# Minibinder against a HAD-IA family hydrolase

The target is a HAD-IA family hydrolase from the Terrabacteria group.

Target sequence: MDFLCQAIIFDVDGVLINSDPVAERHWRIWADRHGVDFEAILRIHHGRPTIETIRQVAPHVDAAKEAHIKETAEADDTNGLILYPGAKELLAGLPRDRWGVATSGTRRTVSLRFPHLGLPEPLVMVTADDVQRGKPAPDPYLLAAEQLGVAPTDCRLKMPPLG

Starting binder: MDVKEFYIKALGEFVEILIEQKVSPEEIKEVIKEIDEAVEEIEKNIKDEQEVKAKIKLKIIMRLMKVLDSNKDKPVAVIVEPPNN

Here is the predicted structure of the unmutated complex.
Amino acid sequence: MDFLCQAIIFDVDGVLINSDPVAERHWRIWADRHGVDFEAILRIHHGRPTIETIRQVAPHVDAAKEAHIKETAEADDTNGLILYPGAKELLAGLPRDRWGVATSGTRRTVSLRFPHLGLPEPLVMVTADDVQRGKPAPDPYLLAAEQLGVAPTDCRLKMPPLG
Amino acid sequence: MDVKEFYIKALGEFVEILIEQKVSPEEIKEVIKEIDEAVEEIEKNIKDEQEVKAKIKLKIIMRLMKVLDSNKDKPVAVIVEPPNN
Repeated sequence: MDFLCQAIIFDVDGVLINSDPVAERHWRIWADRHGVDFEAILRIHHGRPTIETIRQVAPHVDAAKEAHIKETAEADDTNGLILYPGAKELLAGLPRDRWGVATSGTRRTVSLRFPHLGLPEPLVMVTADDVQRGKPAPDPYLLAAEQLGVAPTDCRLKMPPLG
Repeated sequence: MDVKEFYIKALGEFVEILIEQKVSPEEIKEVIKEIDEAVEEIEKNIKDEQEVKAKIKLKIIMRLMKVLDSNKDKPVAVIVEPPNN
């Protein structure tokens, strides 16, 4: 195993799993409930924390409370998840102890979605609940690297989508 | 994005990392040549374009780990993330 001194830390959404259909369904449900323009949400929500999107489109609501409600409902929903082509083969080709995931989602979300899509369970999984500062801060990646037994020097590989 | 376009973009990201990690230009050229040859072999043996792209992605990731291992004094965590936009 020529690679045992290195580790790979995967983001989940946008790398292994396309969860956009689930996220957009829950934005529509939320938008309808609060009388907010769904198209306004669609224009800005990608790559942005839920709480920030809510603050922008609905400054009259308690954004922290509403973000929690939406994210909780969304976490258990596996309908419409799309496995990115090749993600399963990629993970199967790596030693189990040399890769992990770092996600803005919860442990429950990953634990439900990975088996649902036929992905191997990560031995190292760092979630938003494991750190004080989530992505884009380096904290989740540093913790995952530590759990994989590697120094916290990193480099970032931004792979194009497969399809 | 067809296979050729996918490969060019993925290889570009790979090369940028090698430059940032101060891998010598001579080694970068050698590694690119090795990846080119592996990709030709993948395309000969596999007709499904999605499977070809996945195999190319895996090859690039595994080769990155190998070149970093030989060029760095200590382990490096490779973070795989979606493109910025």

All structures and effects on binding described here are computed predictions, not measurements.

## The strand and helix 3

Trial 1 makes the change A77L in the binder's strand. The starting design has no reliable placement on the target, so A77 has no known partners. For A77L, predicted binding is lower. The variant is not reliably placed either, leaving no contacts to explain the drop, and the start remains the parent sequence.

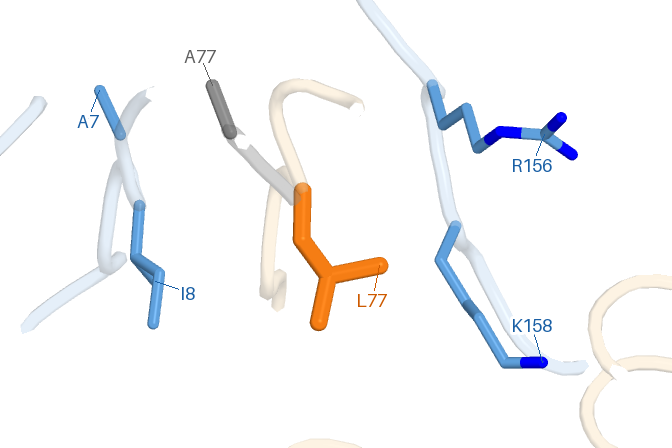
A77L near target A7, I8, R156 and K158, with the old binder overlaid on the new pose, the old side chain gray, the new one orange and target residues blue. Here and below, any dashes link polar atoms that lie close in one sampled model; the description keeps to bonds found in a majority of the models.

Trial 2 combines L64Y in helix 3 with V76N in the strand, again with no known contacts. In the L64Y/V76N variant, the modelled bond with the target is weaker than in the parent sequence. The placement stays uncertain, neither change can be singled out, and both are dropped.

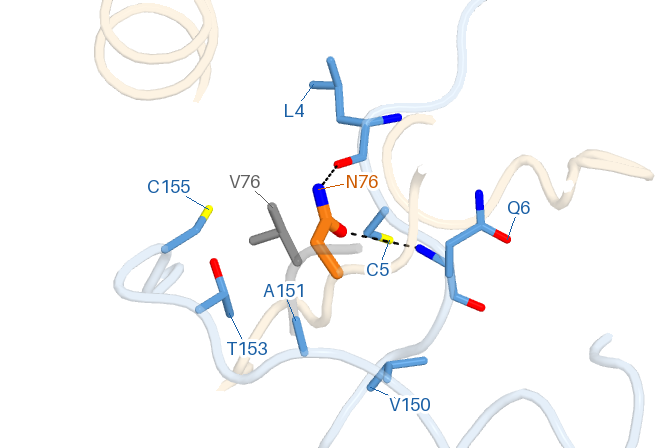
V76N near target L4, C5, Q6 and C155.

Trial 3 tries K57M/M62L, at two helix 3 positions that also lack established partners. Predicted binding goes up, and this variant becomes the parent sequence. The binder now settles into a defined position, with M57 against target L90 and L162, and L62 grazing G93 and L94. Replacing a charged lysine with methionine plausibly suits this nonpolar surface, though the two changes share the credit.

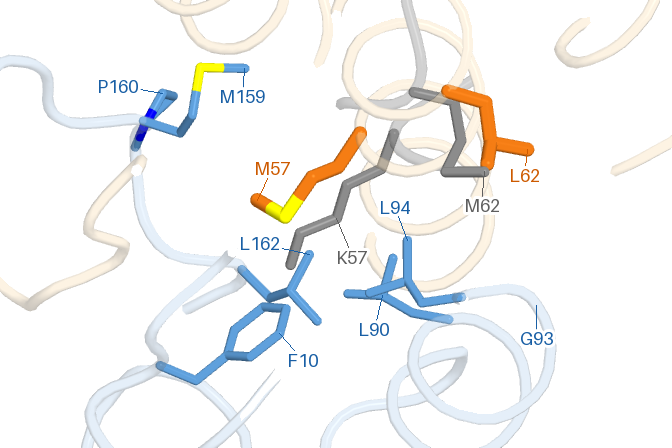
K57M/M62L near target F10, L90, L94 and L162.

Trial 4 is Q50M. Binder Q50, in helix 3, rests on target P85 and hydrogen-bonds to the backbone of L162. According to the prediction, Q50M makes the binder about as good at holding the target as before. Methionine lies against both residues without the hydrogen bond, and binder D48, A77 and V78 lose contacts. Nonpolar contact may roughly offset these losses. The change is not kept.

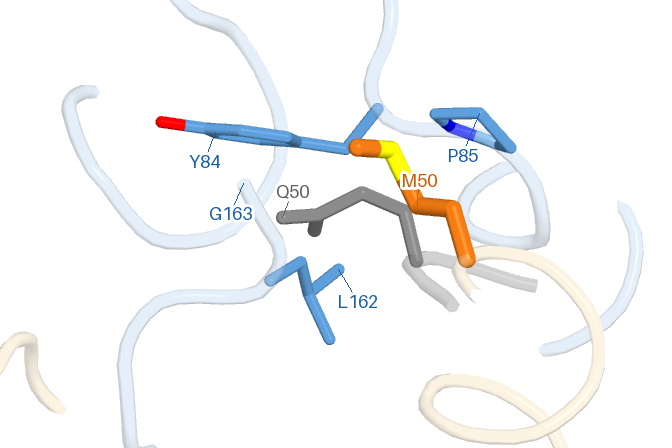
Q50M near target Y84, P85, L162 and G163.

## Helix 1, helix 3 and their neighboring strand

Trial 5 is I17V/L58A. Binder I17, in helix 1, touches target L157, while L58, in helix 3, covers L90, G93 and L94. Compared with the parent sequence, I17V/L58A produces roughly equivalent predicted binding. V17 still reaches L157, but A58 has no lasting partner. The binder shifts, losing contacts at target P85 and G86 and gaining others at P161, L162 and C155, which may compensate. The parent sequence stays.

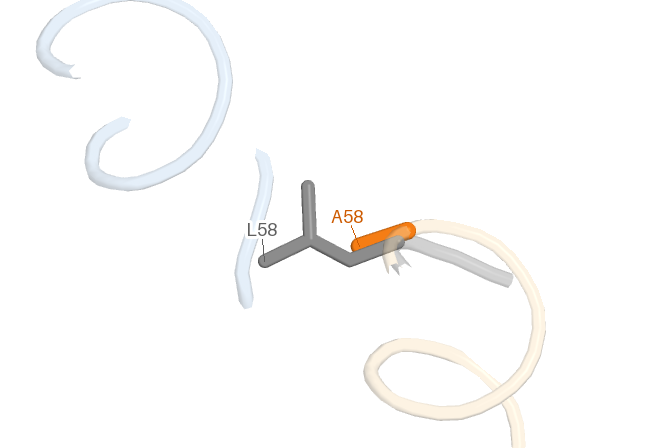
L58A with the old binder overlaid on the new pose and no target residue close enough to draw.

Trial 6 is K9S/E81L. Binder K9, in helix 1, leans on target P160. E81, in the strand, hydrogen-bonds to target Y141 and forms a salt bridge with K158. The model suggests that K9S/E81L leaves affinity lower than before. The binder is no longer reliably placed, and the pair is discarded. Leucine can make neither of glutamate's polar interactions, a likely cost, but shortening K9 may matter too.

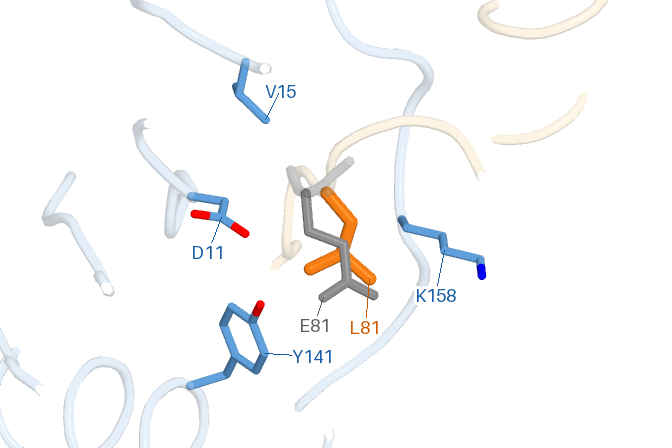
E81L near target D11, V15, Y141 and K158.

Trial 7 is F14M/L58T. Binder F14, in helix 1, has no consistent partner, and L58 again starts against target L90, G93 and L94. For F14M/L58T, predicted binding is higher, and both changes are carried forward. M14 brushes target L157, and T58 retains L90. The binder shifts away from target P85 and G86, while its M1, F6 and I17 gain P161, L162 and C155, respectively. Both trials that shrink residue 58 move the binder similarly, so a smaller side chain may allow a different seating, but neither isolates that effect.

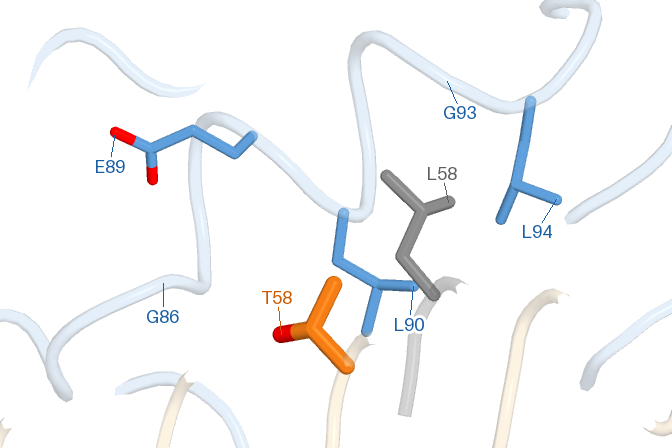
L58T near target G86, E89, L90 and L94.

Trial 8 is V78Y, at a strand residue whose backbone hydrogen-bonds to the backbones of target A7 and I9. In the V78Y variant, the predicted bond with the target is far weaker than in the parent sequence. No dependable binding position remains, and valine is retained. A bulky ring may not fit where the strands must lie close enough to pair.

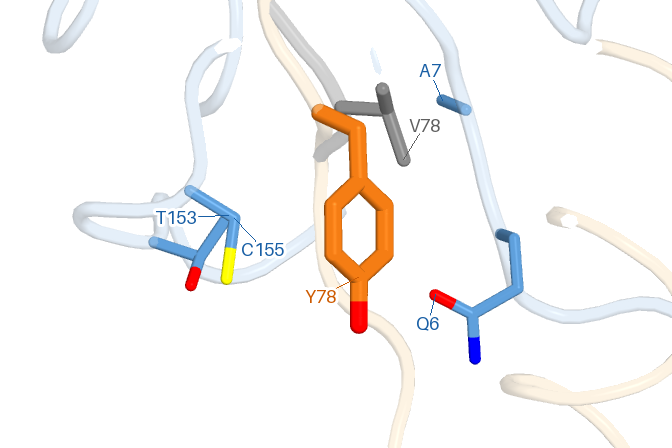
V78Y near target Q6, A7, T153 and C155.

Trial 9 is F6Y in helix 1, where the phenylalanine lies across target P160, P161 and L162. With F6Y, computed binding goes up, giving a new parent sequence. Tyrosine touches the same residues, so the contacts do not explain the gain. It does preserve an aromatic ring, which generally stacks well against proline.

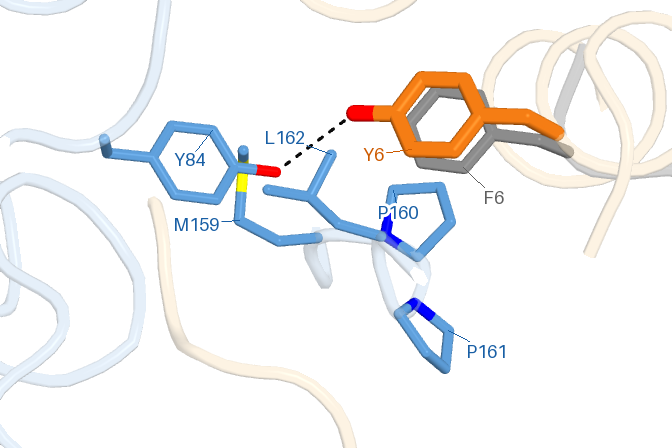
F6Y near target Y84, P160, P161 and L162.

## The end of helix 3 and the binder's C-terminal region

Trial 10 is D69M. Binder D69, in helix 3, touches target L4 and C5 and hydrogen-bonds to the backbone of C5 and to both backbone and side chain of Q6. According to the prediction, D69M makes the binder worse at holding the target. Methionine meets target P95 instead, and binder L68 also loses its hydrogen bond to Q6. New contacts at target P85, G86 and G93 apparently cannot replace this polar anchoring, so aspartate stays.

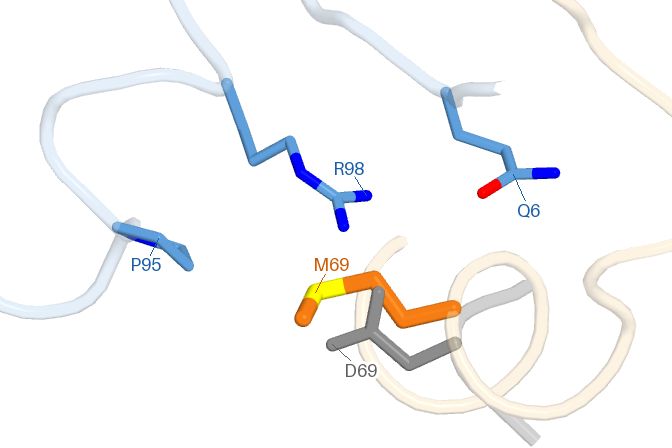
D69M near target Q6, P95 and R98, with the old binder overlaid on the new pose.

Trial 11 is L62P/L68V/N85K. In helix 3, L62 touches target M1 and L90, and L68 lies against target Q6 and hydrogen-bonds to it through the backbone. The binder's last residue, N85, just reaches target H46. Compared with the parent sequence, L62P/L68V/N85K produces much looser predicted binding. The placement becomes uncertain, and all three are dropped. Proline is the main suspect because it disrupts helices, although it is not tested alone.

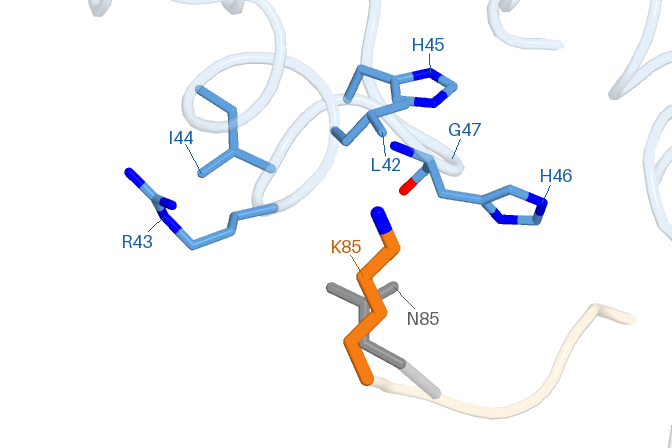
N85K near target R43, H45, H46 and G47.

Trial 12, V78S, returns to the binder valine that pairs with target A7 and I9. The model suggests that V78S leaves affinity far lower than before. The binder again loses its defined position, and the change is rejected. Serine and tyrosine both retain the backbone groups needed for pairing, so the side chain seems to matter: valine's compact, branched, nonpolar shape probably both fits the site and supports a strand.

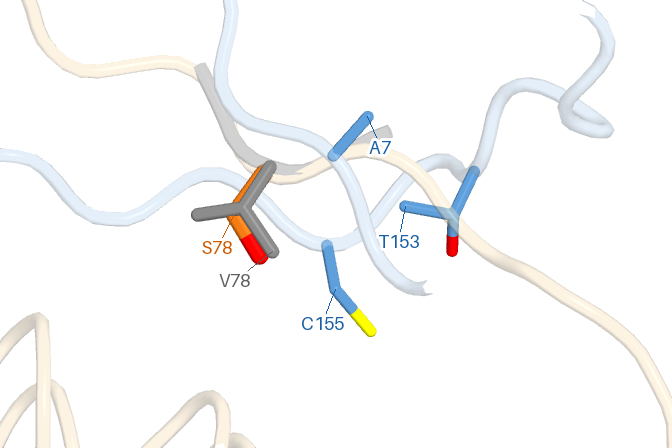
V78S near target A7, T153 and C155.

Trial 13 is N84W, in the binder's terminal loop, where asparagine sits against target K158. For N84W, predicted binding is lower. Tryptophan contacts target D13, G14 and H46 instead. A large ring may be poorly suited to this fairly polar spot, or the K158 contact may be missed. The parent sequence is unchanged.

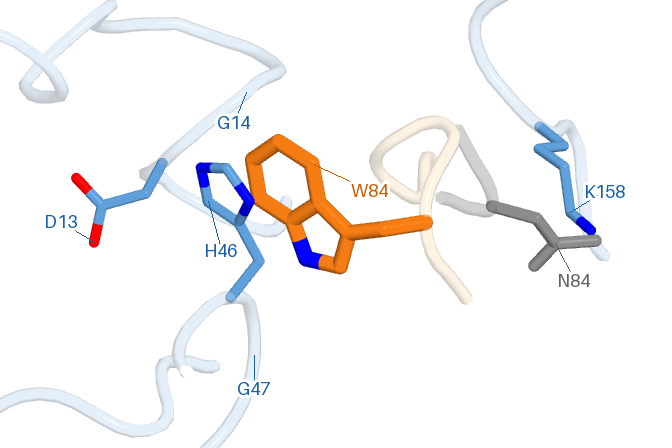
N84W near target D13, G14, H46 and K158.

Trial 14 is D2S/M65Y/P83E. Binder D2, near the N-terminus, has no regular partner. M65, in helix 3, touches target L4, Q6, A7 and I8, and P83, just past the strand, touches M159 and P161. In this variant, the modelled bond with the target is stronger than in the parent sequence, and all three changes are kept.

S2 remains out of contact. Y65 keeps target Q6 and I8 and extends to L94, P95 and R98. E83 lies against K158 and P160 and forms a backbone hydrogen bond with M159. Elsewhere, helix 3 gains contacts while the binder's N-terminal end loses some. The ring's wider reach and the backbone NH that proline lacked are both plausible contributors, but their effects are not separated.

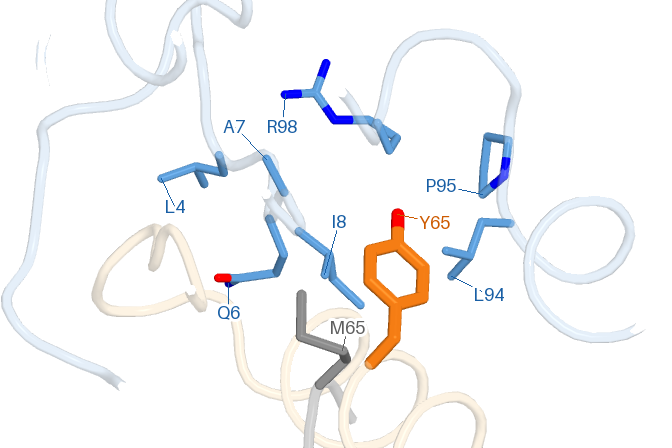
M65Y near target Q6, I8, L94, P95 and R98.

## Helix 2 and the early turns of helix 3

Trial 15 is E43I, at a helix 2 residue with no persistent target contact. With E43I, predicted binding stays about the same. Isoleucine is also out of reach of the target, which probably explains the indifference, even though binder I61 and V76 pick up target L157 and T153. The change is not adopted.

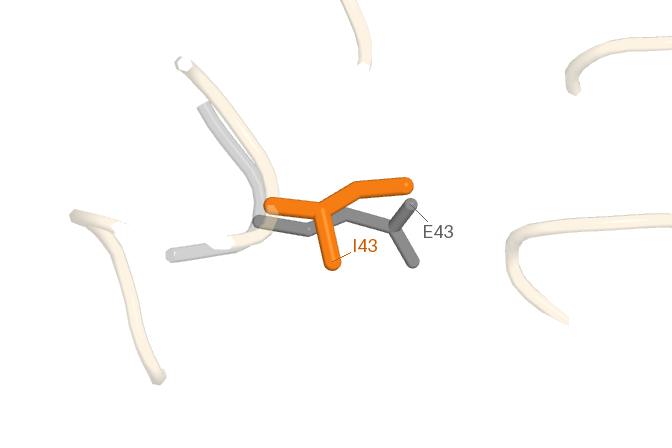
E43I with no target residue close enough to draw.

Trial 16 is A54G in helix 3, where alanine rests against target P85 and L162. According to the prediction, A54G makes the binder better at holding the target, and it is kept. Glycine only skims target P85, G86 and L162. Binder E51 loses its contact with P85, and K59 its salt bridge with E89. Removing the methyl group may ease a tight fit, but the contacts do not account for the gain.

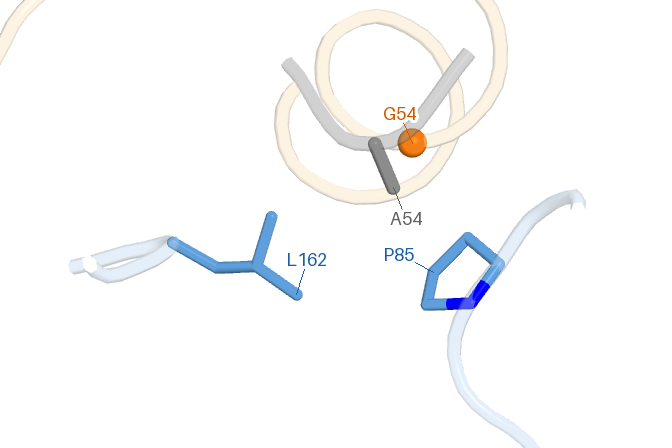
A54G near target P85 and L162.

## What the target wants from a binder

The best design is the trial 16 variant, carrying D2S/F6Y/F14M/A54G/K57M/L58T/M62L/M65Y/P83E. Its predicted binding is far better than the start's, and its interface is modelled with confidence.

Final binder: MSVKEYYIKALGEMVEILIEQKVSPEEIKEVIKEIDEAVEEIEKNIKDEQEVKGKIMTKIILRLYKVLDSNKDKPVAVIVEPENN

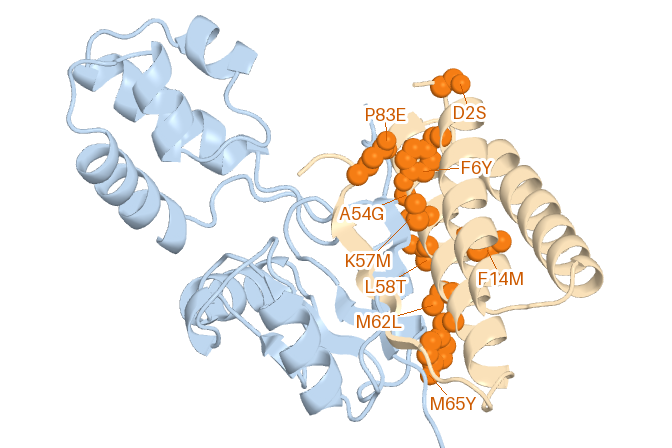
The final complex, with the target pale blue, the binder pale orange and side chains that differ from the start as orange spheres.

The predictions favor a binder strand that pairs with the target on both edges. Binder V76, V78 and V80 bond to the backbone along target A7 to D11, while I79, E81 and E83 bond along C155 to M159. Valine is preferred at 78. Glutamate at 81 suits target Y141, R156 and K158, and position 83 appears to benefit from a free backbone NH.

In helix 3, the predictions favor nonpolar side chains at 57, 61 and 62, covering target L157, M159, L90 and L94, with tyrosine at 65 reaching from I8 to R98. Glycine at 54 and threonine at 58 suit the surface around target P85 to L90, and binder K55 forms a salt bridge with E89. Aspartate does better than methionine at 69. In helix 1, tyrosine at 6 covers target P160 to L162.

The changes to avoid, on these predictions, are a bulky or small polar residue at binder position 78, tryptophan at 84 and methionine at 69. Proline within helix 3 and loss of the charge at 81 also look risky, though each is seen only alongside other changes.